The target was the bacterial peptide methionine sulfoxide reductase MsrA: MGNFKEIYLAGGCFWGVEKFFKMAPGVIETSVGYANGQTLDTNYDILKMTDHVEVVYIKYDEDIISLNQLLDYYFSIIDPTSINRQGLDEGRQYRTGIYYVDKEESHTIKEKIENEQNKYSREIQVEVRPLKHYILAEEYHQNYLDKNPNGYCHIDLESAVKIFGKNKDIRQS

The starting binder was a 78-residue minibinder: RPLTPLERKFVRTMRIFAEAFGNKLADEREAGGDALAAFRDFAADMRETYLEVFGEEAPRFEPEYEEVVAELRRQAAQ

Modelled complex:
């Protein structure tokens, strides 16, 4: 057991969210999948029937990046006040959410959201729930933007990754 | 005989739909909702999703659908 932690983040289409977090210092491993729906099994084609959310699994080294800093990165790429929509992608599978594995983190996450709320006049709609289950998405979805560099991405990655350069000294986060 | 890949996809998909319906119905009953409305909503979503997954329309039940609706109304009126 090193200082590795896990969390599941939903910020719209998981292709772009995965690509963004793969470039974040301290992130060790990512995968994409479906979480916290009405059934224990699902796939990409039937998500609206099963009410699963697209998530990115993130394993990170807590010696390099704290949960708070990871969540700073998360909030930098989402519209946290939208409901079931990110960019041009609409549907409950694109709802925003933070799904934790370690229940001790729930207090930290909720405090983070309270602090983030000060930046917005509208209520933050990011769901905070324990992870109930995670279904790994089909292989062609994994590392999609590495395999397809010109593929669809709802995030302006060129602009978004500048936060990593600013935060190379994570001791300030 | 062993099922074809398409037949296996169909069976798996229908099992998932049944589980989703059961859980949606349970949520509606806990919220004091209308089971007939939940059934109609699910059937509409299922027919649309069936077309997306299998590339053809689900079988039509117009006469039998109305009988099912009428029966559910009778049961809900108790």

The site ran from target Q38 to T50, mostly loop, with K48, M49 and T50 in a helix. From the binder's first helix, R12 formed a salt bridge with target D41, I16 and F17 lay against target I46, E19 met target T39 and L40, and N23 and D27 hydrogen-bonded to target Q38. From the second helix, F42, D45, M46 and T49 gathered around target M49, while E48 paired with target K48. Every structure and outcome described here was computed, not measured. Each design was built by making swaps in the working design, the best binder so far, and was compared with it.

F42W made the modelled interaction stronger. Both the old phenylalanine and the new tryptophan rested against target M49, and the broader ring may have covered that flexible, nonpolar side chain better. The swap entered the working design.

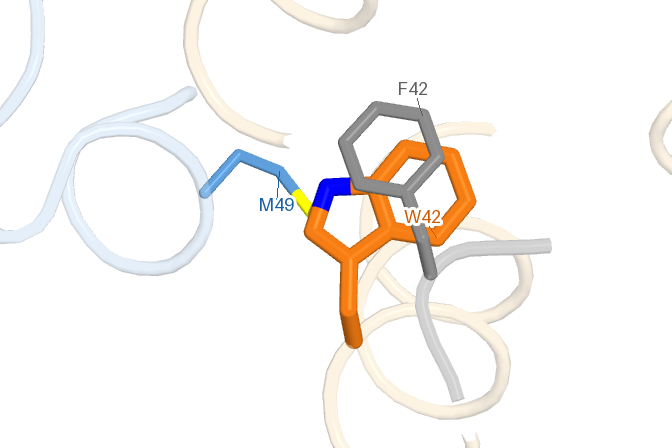
F42W beside target M49, with the old side chain in gray, the new one in orange and the target's residues in blue. In every panel, a dashed line is a polar contact in that particular model; the text follows the consensus of the predictions, so the two can differ.

K24S, in the first helix, scored far below the working design. K24 had made a backbone hydrogen bond with target Q38, and with serine the binder could not be placed reliably. Serine favors helices less than lisine-like long side chains do, so it may have unsettled this stretch.

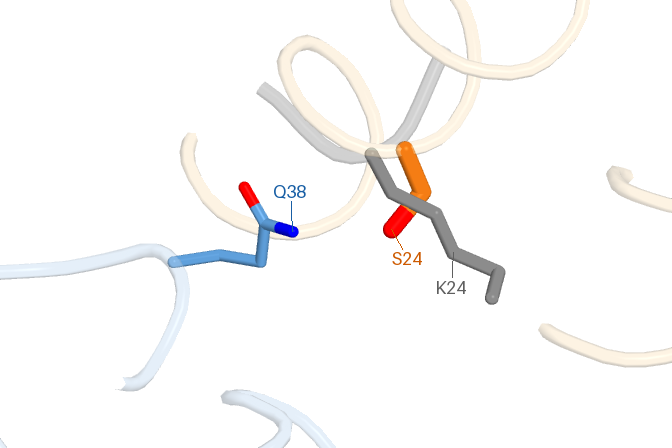
K24S near target Q38.

With T49M, predicted affinity was much lower. The threonine had fitted against target I46 and M49, and no dependable complex emerged with methionine. The longer side chain probably needed more room than this spot offered.

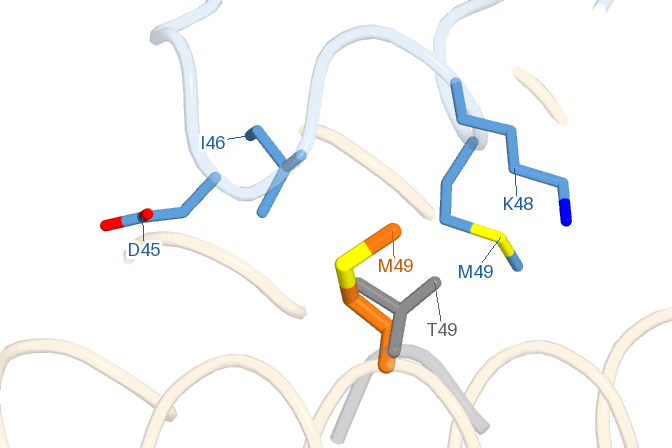
T49M among target D45, I46, K48 and M49.

D45E ranked about level with the working design. The aspartate had leaned on target K48, and the longer glutamate reached target M49 as well. The extra contact brought no clear benefit, so binder D45 stayed.

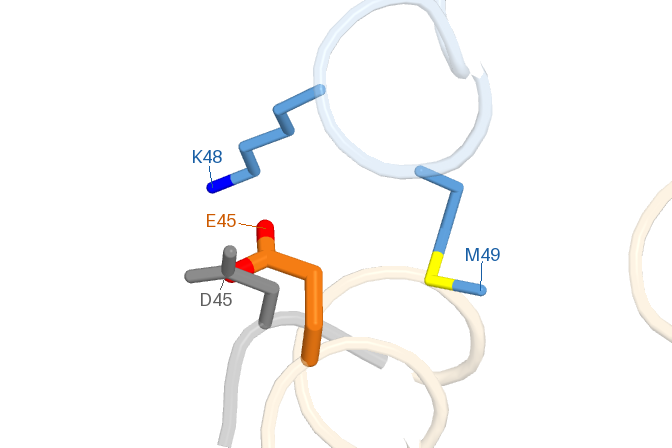
D45E next to target K48 and M49.

E19F left the modelled interaction much weaker. The glutamate had lain against target T39, and with phenylalanine the binder's placement became uncertain. A rigid, nonpolar ring may be a poor match for this polar part of the loop.

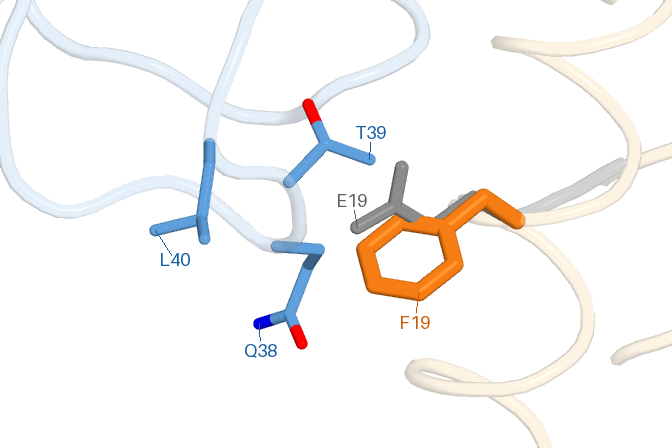
E19F alongside target Q38, T39 and L40.

K24F+M46K+V53N ranked far worse. Beforehand, K24 had its backbone hydrogen bond with target Q38, M46 pressed on target M49, and V53 grazed target D45 and I46. The new design had no trustworthy arrangement on the target. Putting a charge beside a methionine could have been costly, but the effects of the three swaps could not be separated.

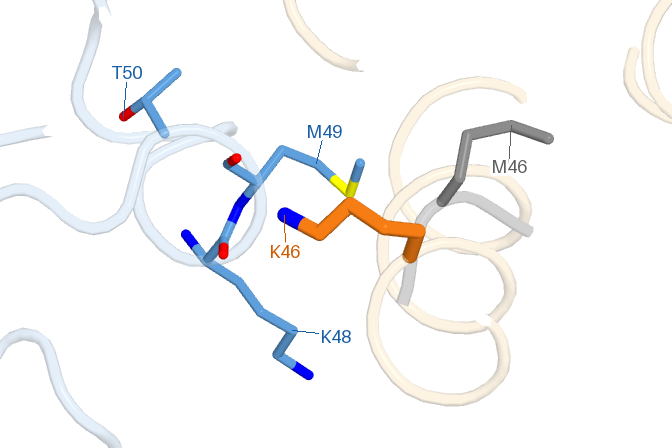
M46K overlaid on the earlier design's pose, with target K48, M49 and T50.

M46S gave much higher predicted affinity and was carried forward with F42W. The serine still touched target M49, as the methionine had. Elsewhere, binder E19 gained a hydrogen bond to the backbone of target L40, while target Q38 lost its packing with N23 and its hydrogen bond with D27. These shifts in the other helix suggest that a smaller side chain let the whole binder settle differently.

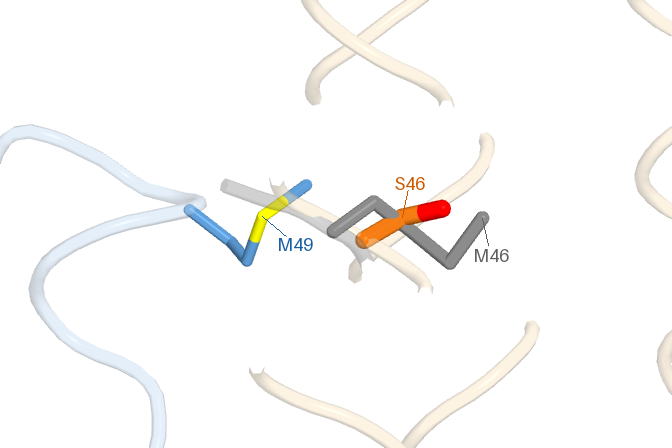
M46S beside target M49.

K24S, made in this new working design, scored far below it. The lysine now only brushed target Q38, yet replacing it again left the binder without a reliable position. So slight a contact did not explain the loss.

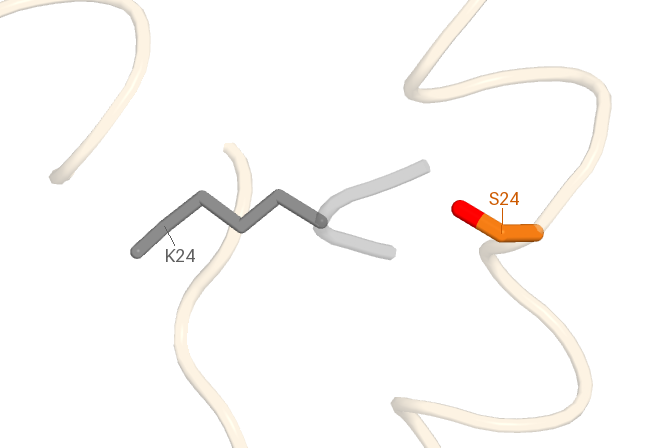
K24S overlaid on the earlier design's pose, with no target residue near enough to draw.

K24S+A26E+E66Q ranked much worse. Here S24 formed a hydrogen bond to target Q38, while position 26 in the first helix and position 66 in the third had no lasting target contact before or after. The contacts did not account for the result, a reminder that a new hydrogen bond need not mean a better design.

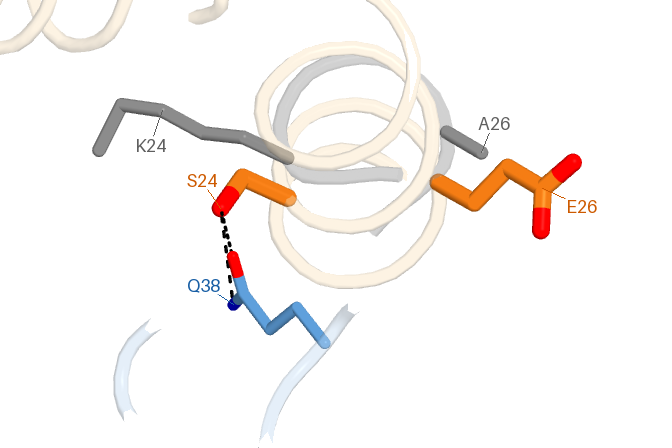
K24S+A26E near target Q38.

For N23P, predicted affinity was far lower. The asparagine had hydrogen-bonded to the backbone of target Q38, and the proline design yielded no convincing complex. Proline cannot donate that bond and tends to kink helices, and either property could have mattered.

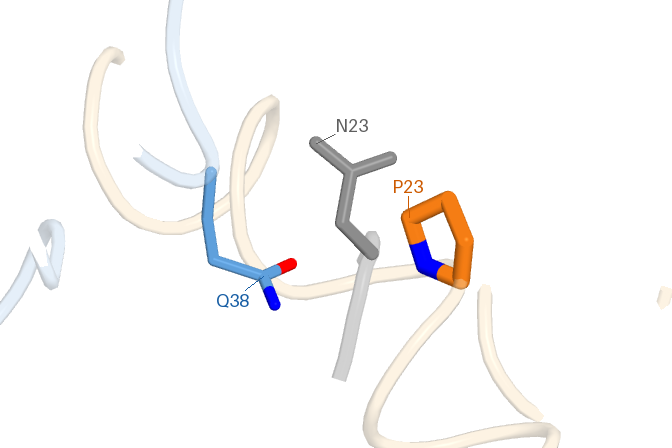
N23P overlaid on the earlier design's pose, with target Q38.

The modelled interaction got much weaker with K24S+E28T+E52Q. S24 skimmed target Q38 as the lysine had, position 28 still had no steady partner, and Q52 newly grazed target D45. Binder N23 and D27 recovered their lost contacts with target Q38, but I16 came away from target T39 and E19 lost its bond to target L40. K24S was the likeliest cause, given how it had fared alone.

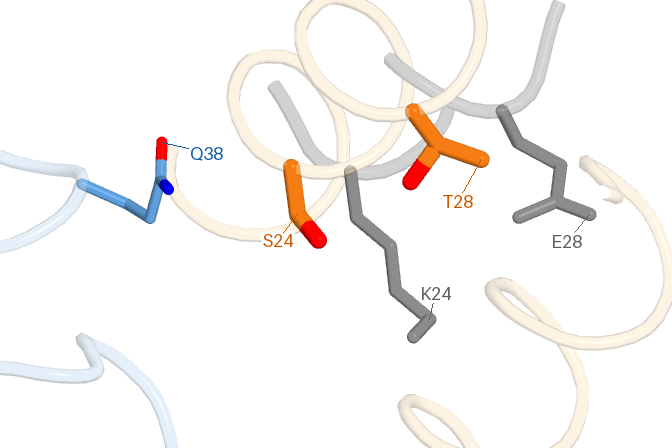
K24S+E28T with target Q38.

K24S+E66Q+E71A scored far below the working design. E66 and E71, in the third helix, had made no steady contact with the target, and K24 only a faint one with target Q38, yet the new binder could not be positioned with confidence. The repeated losses with K24S suggested that the lysine contributed indirectly, perhaps through helix stability or charge.

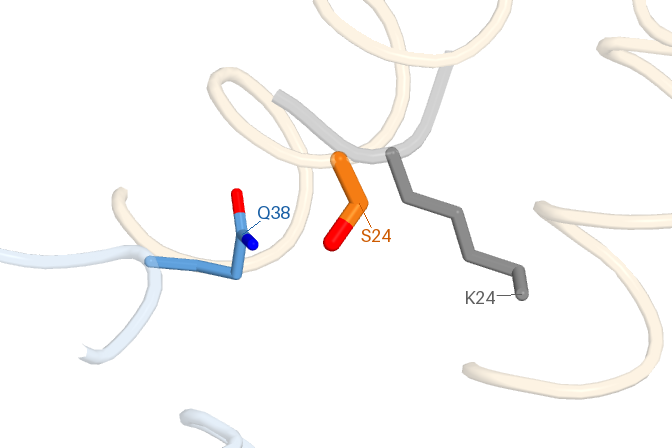
K24S beside target Q38.

V11A+E48D+E52Q ranked better and became the working design. Shortening binder E48 to aspartate removed its salt bridge with target K48, and positions 11 and 52 had no steady target contact in either form. Elsewhere, A20 came to rest on target T50, D27 regained its hydrogen bond to target Q38, and binder D45 reached target M49. In exchange, I16 left target T39 and E19 gave up its bond to the backbone of target L40. The gain may have come from this repositioning, though no single swap could be credited.

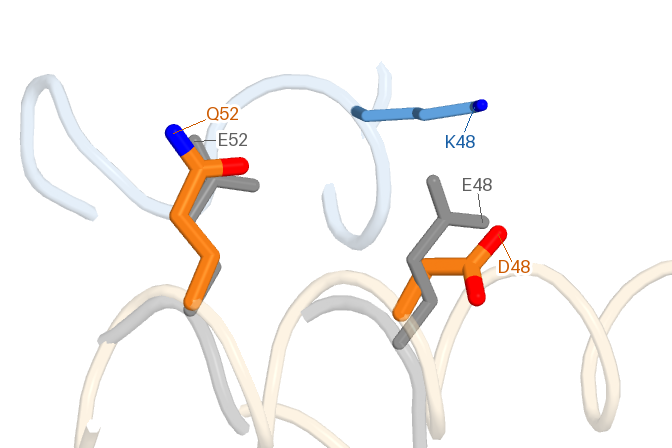
E48D+E52Q near target K48.

With W42F+D45R+E64H, predicted affinity was lower. Binder D45 had lain against target K48 and M49 and formed a salt bridge with that lysine. Arginine kept the methionine contact but replaced the salt bridge with a hydrogen bond to the lysine's backbone. F42 still met target M49, and position 64 remained without a steady partner. A20 lost target T50, while E19 regained its bond to target L40. Undoing the earlier tryptophan gain and placing like charges together were both plausible costs.

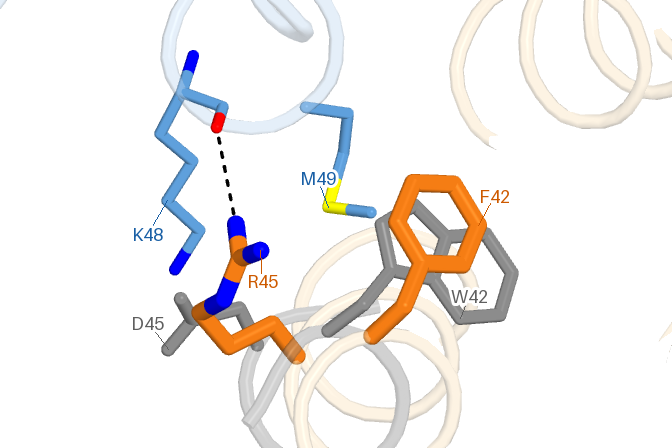
D45R+W42F with target K48 and M49.

A20N made the modelled interaction far weaker. The alanine's methyl group had sat against target T50, and with asparagine no reliable binding arrangement was found. The first helix probably passed too close to the target here to admit a larger, polar group.

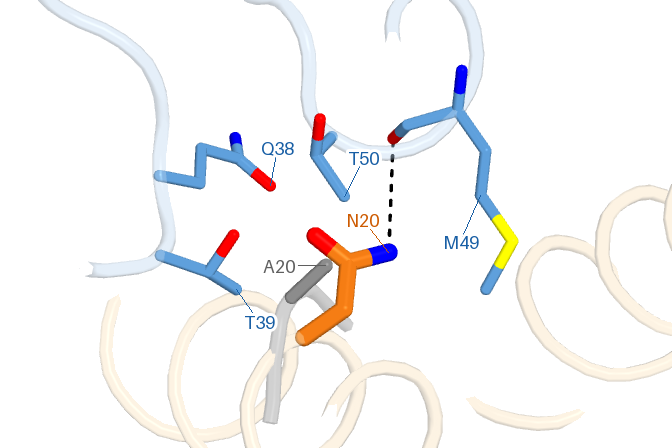
A20N among target Q38, T39, M49 and T50.

I16R+A20Q+K24Y ranked far worse. I16 had nestled against target D41 and I46, A20 against target T50, and K24 had just reached target Q38. After the swaps, the complex was too uncertain to read. Crowding at position 20 would fit the A20N result, although the other two swaps could also have been responsible.

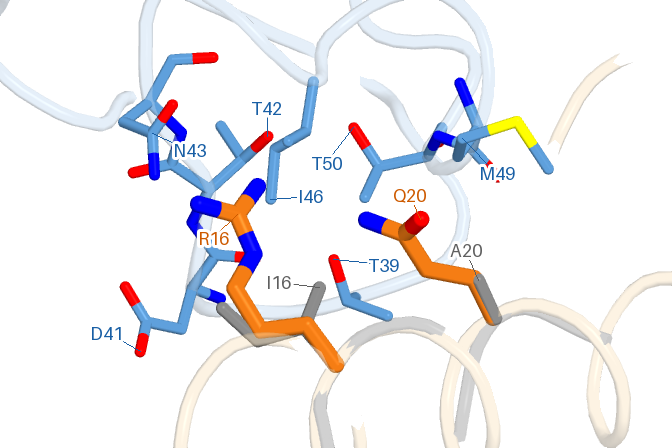
I16R+A20Q overlaid on the earlier design's pose, with target T39, D41, T42, N43, I46, M49 and T50.

D27Y scored far below the working design. The aspartate had hydrogen-bonded to target Q38, whereas the tyrosine found no steady partner. A20 also lost target T50, and binder D45 lost both its packing and its salt bridge with target K48. Trading a short hydrogen-bond acceptor for a bulky ring seemed to disturb the fit of both helices.

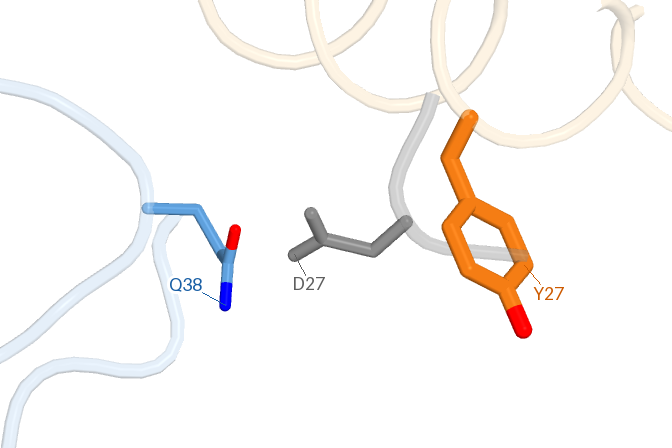
D27Y near target Q38.

The best design overall carried V11A+F42W+M46S+E48D+E52Q, had a confidently predicted interface and ranked far better than the start: RPLTPLERKFARTMRIFAEAFGNKLADEREAGGDALAAFRDWAADSRDTYLQVFGEEAPRFEPEYEEVVAELRRQAAQ

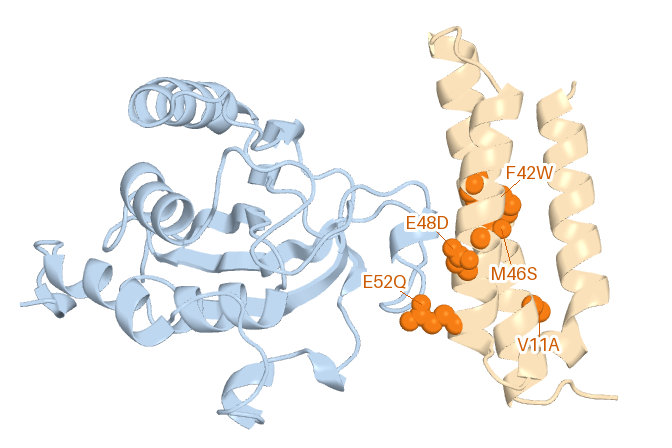
The whole final complex, with the target in pale blue, the binder in pale orange and the side chains that differ from the start as orange spheres.

Against this target, the predictions favored a close but uncrowded fit around target I46 and M49. On the binder, that meant nonpolar I16 and F17, a broad aromatic ring at 42, a small serine at 46 and a compact threonine at 49, with alanine at 20 facing target T50. Polar side chains lined the rest of the interface: R12 paired with target D41, E19 lay on target T39, N23 and D27 hydrogen-bonded to target Q38, and an acidic residue at 45 faced target K48. R12 and F17 were never swapped, so their roles rested on contacts alone. Lysine was favored at 24 despite its slight contact, whereas the salt bridge from binder position 48 could be given up. The predictions argued against methionine at 46 or 49, larger side chains at 20, aromatic rings at 19 or 27, proline at 23 and serine at 24.